Nanobody design against a Clostridium perfringens Mrr domain protein

A phenylalanine on a helix, with acidic residues nearby, marks the binding site on this target, a type IV restriction endonuclease Mrr domain-containing protein from Clostridium perfringens. The binder is a nanobody, numbered sequentially along its chain.

Target: MDDLDDRDFEIFCAEVFKKQGFKVFLTQETGDYGRDLIINDNIYVECKKFDENNSVGRPILQKLLGAMDMFNIEKGIVITTGKYSNTAKEAAKMSGKLILWDSKDLFKFLMADKKKAQKMIYR

Starting nanobody: QVQLVESGGGLVQAGDSLRLSCAASGRTFSTALTGWFRQALGKEREFVAVIFDIIRIMYYTDSVKGRFTISRDNAKNTVYLQMNSLKPEDTAVYYCARSTSGDILAFLAGLGIDYWGQGTQVTVSS

Every structure and outcome here comes from computational prediction of the interface, not from measurement. Each step mutates the best nanobody so far, the incumbent, and is judged against it.

Q: Step 1 makes S30A in CDR1 and F52A and I54E in CDR2. Binder S30 touches target D8, F52 touches target F107, and I54 nestles among target L4, D8, F9, F12 and K49. Is the variant predicted to outperform the incumbent?

A: No, it underperforms badly, with no reliable binding mode. A charge among greasy residues is a plausible cause, though the alanines may contribute.

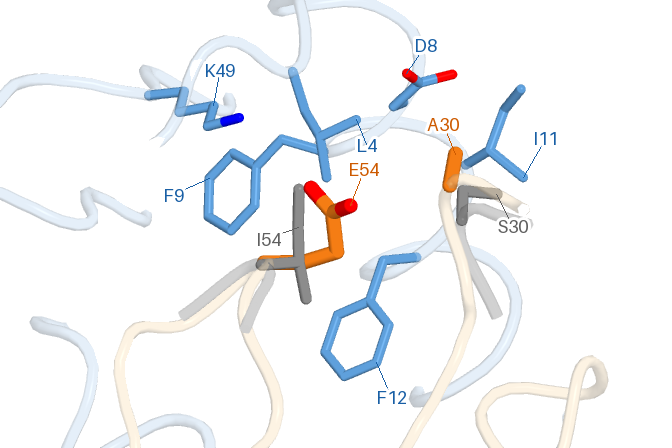
I54E and S30A near target L4, D8, F9 and F12, with old side chains gray, new ones orange and target residues blue. Dashes in these pictures mark polar contacts in a single prediction; a bond that most other predictions lack is treated as absent in the text.

Q: Step 2 makes I55K in CDR2 and L105D and L108K in CDR3. Binder I55 meets target F9, F12 and F107 and hydrogen-bonds through its backbone to target S103. The leucines touch target K19 and M111, respectively. What is the predicted consequence?

A: Binding becomes far weaker, and no dependable complex emerges. Charging these hydrophobic positions probably makes them costly to bury.

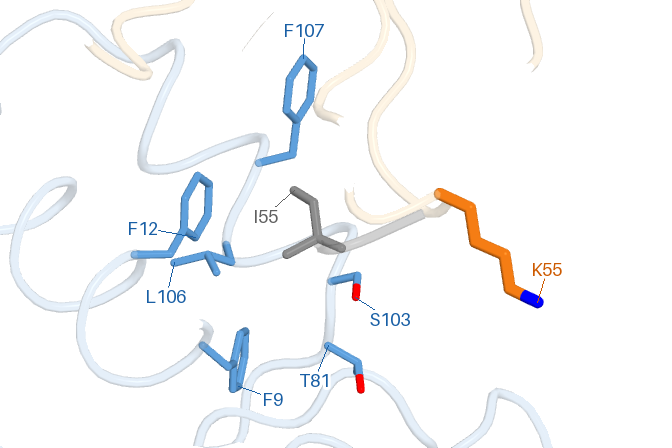
I55K, overlaid on the earlier pose, near target F9, F12, S103 and F107.

Q: Step 3 pairs I54H, in the hydrophobic pocket, with R56T. Binder R56, in CDR2, hydrogen-bonds to the backbone of target F50 and T81 and rests against E52. These mutations would impair predicted recognition. True?

A: True, severely, leaving the nanobody's placement uncertain. Histidine may fit poorly, and threonine likely lacks arginine's reach.

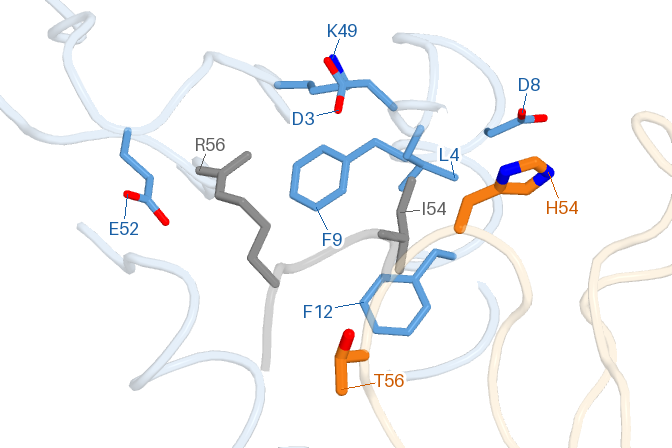
I54H and R56T near target F9, F12, K49 and E52.

Q: Step 4 combines T31I, at a CDR1 position without lasting contact, and I54V in the pocket. Does predicted affinity go up or down?

A: Down. Binder I31 gains target F12, while V54 keeps target L4, F9 and F12 but loses D8 and K49. Valine may underfill the pocket.

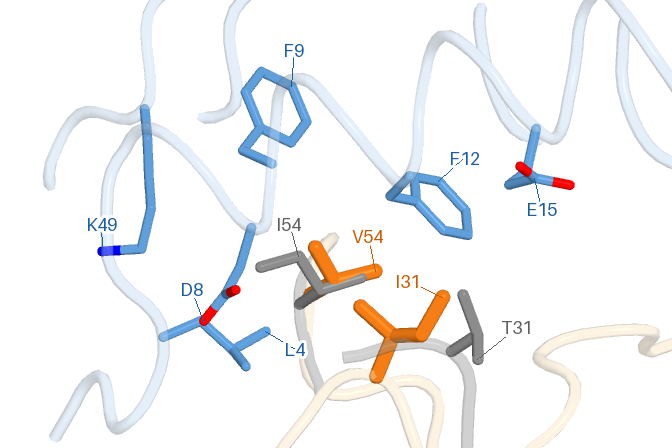
I54V and T31I near target L4, D8, F12 and K49.

Q: Step 5 makes I54Y in the pocket, Y59W where CDR2 meets target F107 and M111, and L105W beside target K19. Is this variant expected to beat the incumbent?

A: No, it falls far short, without a credible pose. The larger rings may crowd the interface.

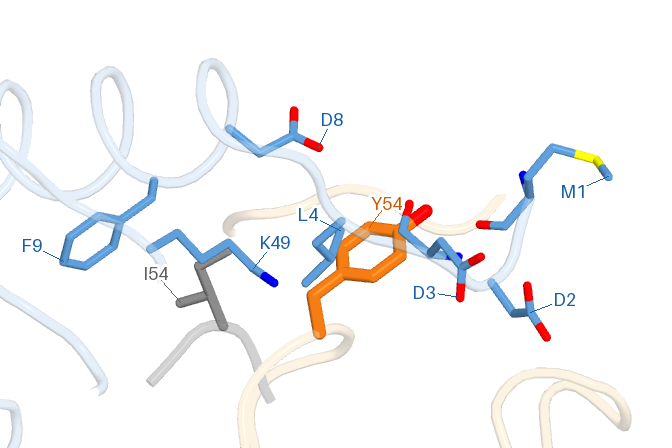
I54Y, overlaid on the earlier pose, near target L4, D8, F9 and K49.

Q: Step 6 makes I104F, L105H and G112L in CDR3. Binder I104 touches target L110, L105 touches target K19, and G112 has no steady partner. What happens to predicted binding?

A: It is essentially unchanged, so the incumbent stays. Binder F104 spans target F107, L110 and M111, H105 touches M111 and hydrogen-bonds to L110's backbone, and L112 finds no partner. Losses may offset the gains: binder I54 releases target D8 and K49, and I55 releases target F9.

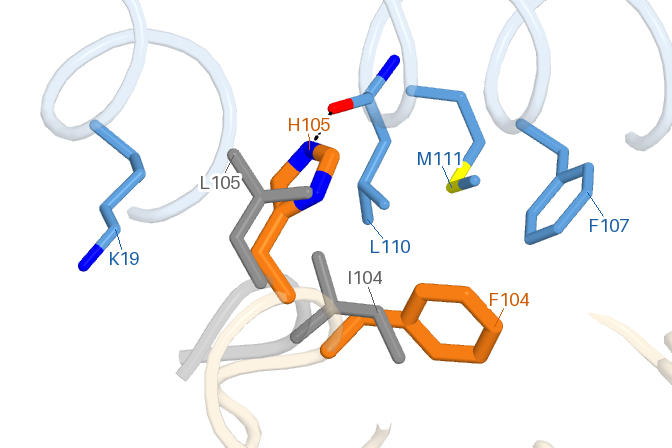
I104F and L105H near target K19, F107, L110 and M111.

Q: Step 7 makes F52W beside target F107, R56L at the arginine's backbone bonds, and D103F where CDR3 grazes target K19. Modelled recognition would suffer. True?

A: True, greatly, and no trustworthy arrangement appears. Leucine cannot supply arginine's hydrogen bonds, though either new ring could also interfere.

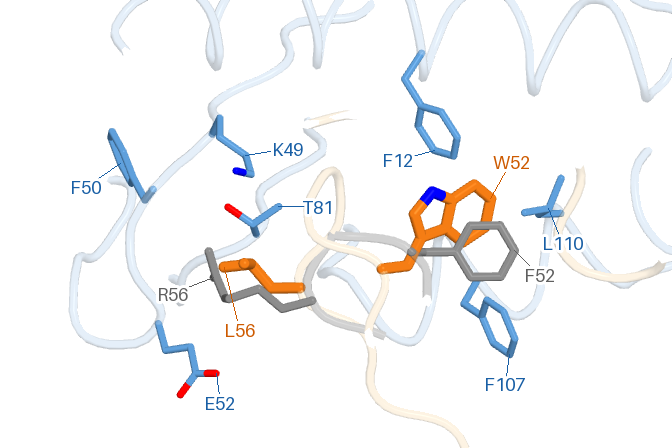
R56L and F52W near target F50, E52, T81 and F107.

Q: Step 8 makes S30R beside target D8 and G102V at a CDR3 position lacking steady contact. Which way does predicted affinity move?

A: Sharply up, making this the incumbent. Binder R30 forms a salt bridge with target D8 and touches L4, while V102 lies against target F12, E15, V16, K19 and L110. Binder T31, D103 and L105 gain target F12, K19 and M111, respectively, though I54 loses K49. Valine plausibly fills space that glycine leaves empty, but neither mutation is tested alone.

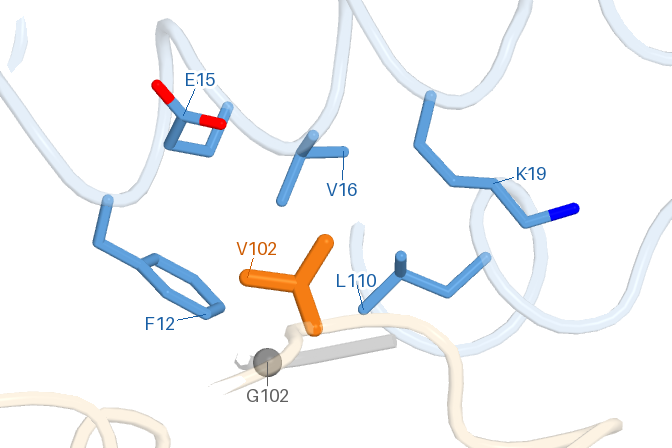
G102V near target F12, E15, V16, K19 and L110.

Q: Step 9 makes F29S and L33F, at CDR1 positions without steady contact, and I104L, now beside target L110 and M111. Does the variant outperform the incumbent in prediction?

A: No, it underperforms. Binder L104 trades target L110 for F107, and neither CDR1 residue engages. The contacts explain little, though losing F29 might unsettle its loop.

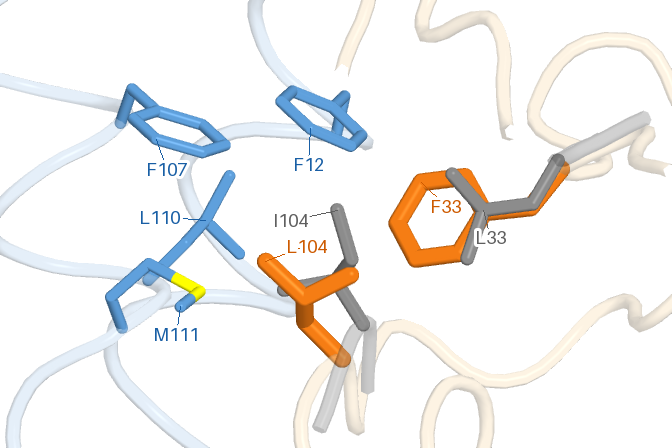
I104L and L33F near target F12, F107, L110 and M111.

Q: Step 10 makes A32F and L33F, both at unengaged CDR1 positions, and L105H, now beside target M111. What consequence is computed?

A: Binding becomes stronger, and all three mutations carry forward. Binder F32 meets target F12 as T31 lets go, F33 reaches target L110, and H105 hydrogen-bonds to target M111's backbone. Binder I54 regains target K49. The rings probably extend the hydrophobic contact, but L33F and L105H also appear in unimproved variants, so context seems to matter.

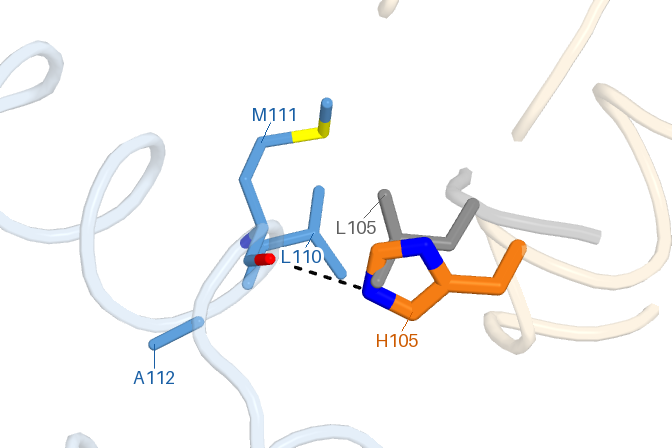
L105H near target L110, M111 and A112.

Q: Step 11 makes R56Q, at the bonds to target F50 and T81, and D103T, beside target K19. Predicted recognition would be impaired. True?

A: True, heavily. Neither new residue holds a contact, and binder I55 and H105 lose their hydrogen bonds to target S103 and M111. Arginine's reach and aspartate's charge may help seat the loops.

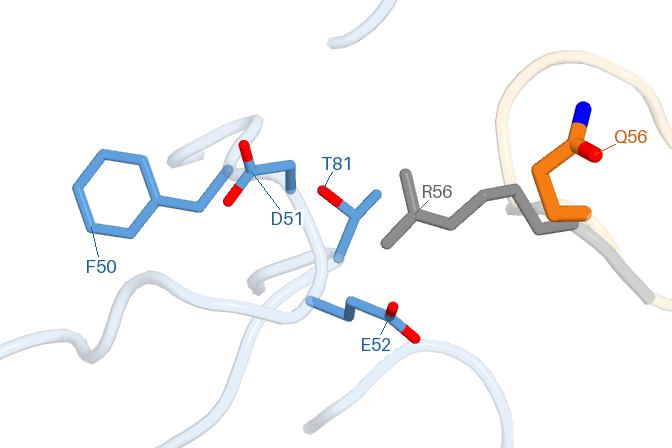
R56Q near target F50, D51, E52 and T81.

Q: Step 12 makes R30S, at the salt bridge to target D8, and V102P, against target F12, E15 and V16. Is expected affinity pushed up or down?

A: Neither, it seems, and the incumbent stays. Binder S30 touches target L4 and hydrogen-bonds to D3's backbone, while P102 keeps target F12 and E15. Binder F32 gains target D8, F33 shifts from target L110 to F12, I104 and H105 lose links to target M111, and D103 nears the like-charged target E15. The salt bridge appears replaceable here.

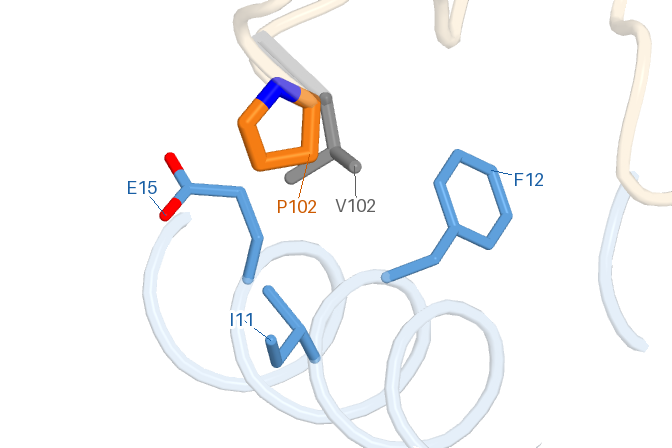
V102P near target I11, F12 and E15, with the old binder overlaid on the new pose.

Q: Step 13 makes I54N in the pocket, I57P where CDR2 touches target S103 and F107, and V102R beside target F12, E15 and V16. Is the variant predicted to surpass the incumbent?

A: No, it does far worse, with no convincing placement. Polar groups may suit these greasy spots poorly, and proline may distort CDR2.

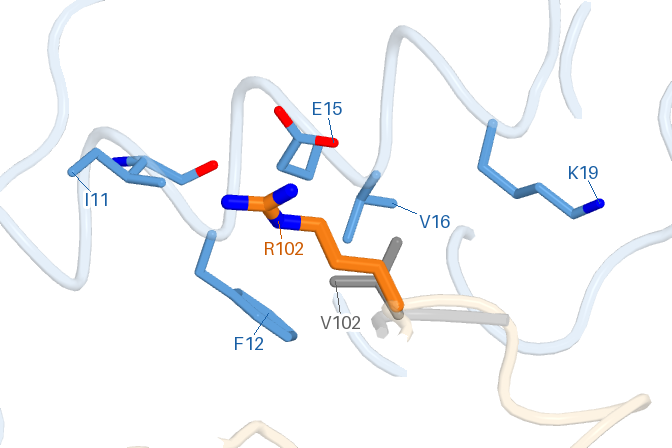
V102R, overlaid on the earlier pose, near target F12, E15, V16 and K19.

Q: Step 14 makes F52V, D53V and I104L. Binder F52 touches target F107 and L110, D53 in CDR2 grazes target L4, and I104 touches target L110 and M111. How does modelled binding respond?

A: It strengthens, giving a new incumbent. Binder V52 keeps both partners, V53 rests on target D2 and L4, and L104 adds target F107. Binder F32 and L108 gain target L4 and M111, respectively. Removing an acid near target D2 may help, though credit cannot be divided, and I104L also accompanies the decline in step 9.

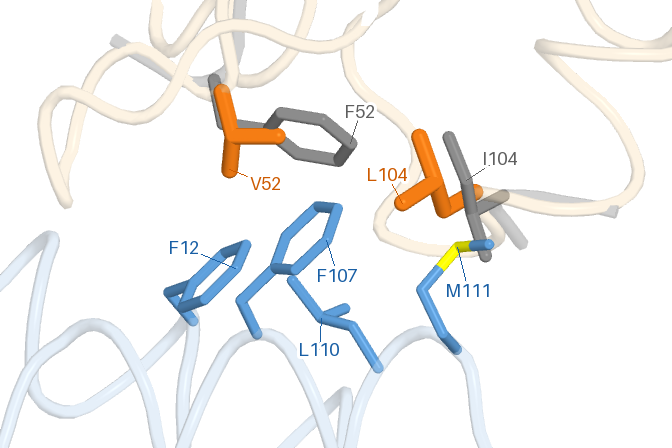
I104L and F52V near target F12, F107, L110 and M111.

Q: Step 15 makes M58T in CDR2 and I113V in CDR3, where neither original residue holds the target. Predicted recognition would be impaired. True?

A: Not true; it stays steady, and the incumbent remains. Both positions stay unengaged, which probably explains the tie, although binder framework residue N74 gains target D2.

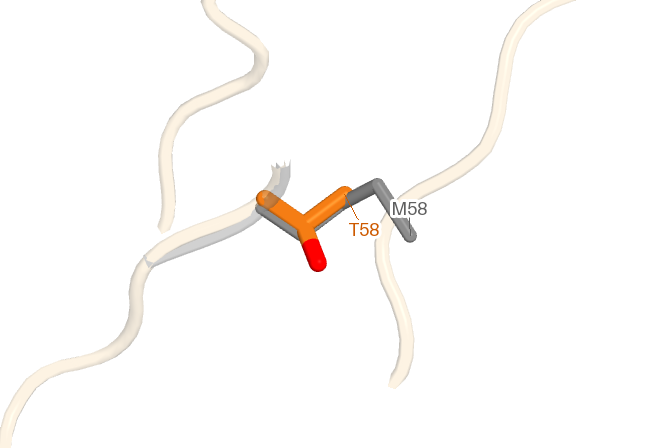
M58T, with no target residue close enough to be drawn.

The best design comes from step 14 and carries S30R, A32F, L33F, F52V, D53V, G102V, I104L and L105H. It has a confidently modelled interface and is predicted to bind far better than the start.

Final nanobody: QVQLVESGGGLVQAGDSLRLSCAASGRTFRTFFTGWFRQALGKEREFVAVIVVIIRIMYYTDSVKGRFTISRDNAKNTVYLQMNSLKPEDTAVYYCARSTSVDLHAFLAGLGIDYWGQGTQVTVSS

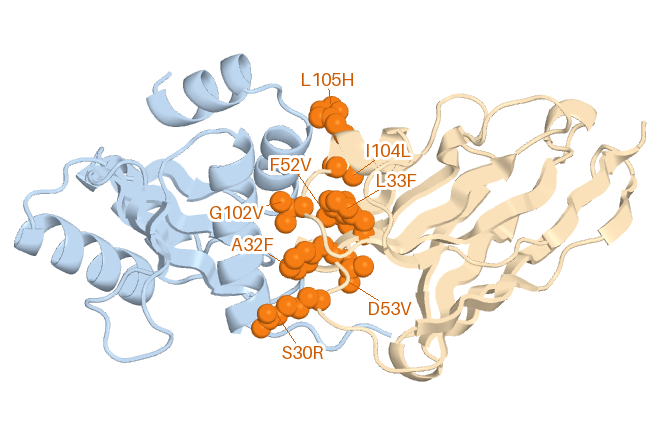
The final complex, with target pale blue, binder pale orange and side chains that differ from the start as orange spheres.

The predictions favor hydrophobic coverage of target L4, F9, F12, F107, L110 and M111. On the binder, that means isoleucine at 54, 55 and 57, aromatics at 32 and 59, compact nonpolar residues at 52, 53 and 102, and leucine at 104 and 108. Among polar contacts, they favor binder R56 reaching the backbone of target F50 and T81, D103 pairing with target K19, and H105 bonding to target M111's backbone. Binder R30 suits target D8 but appears less essential. They disfavor charges on the hydrophobic face and every tested replacement of binder I54 or R56, although those always come alongside other mutations.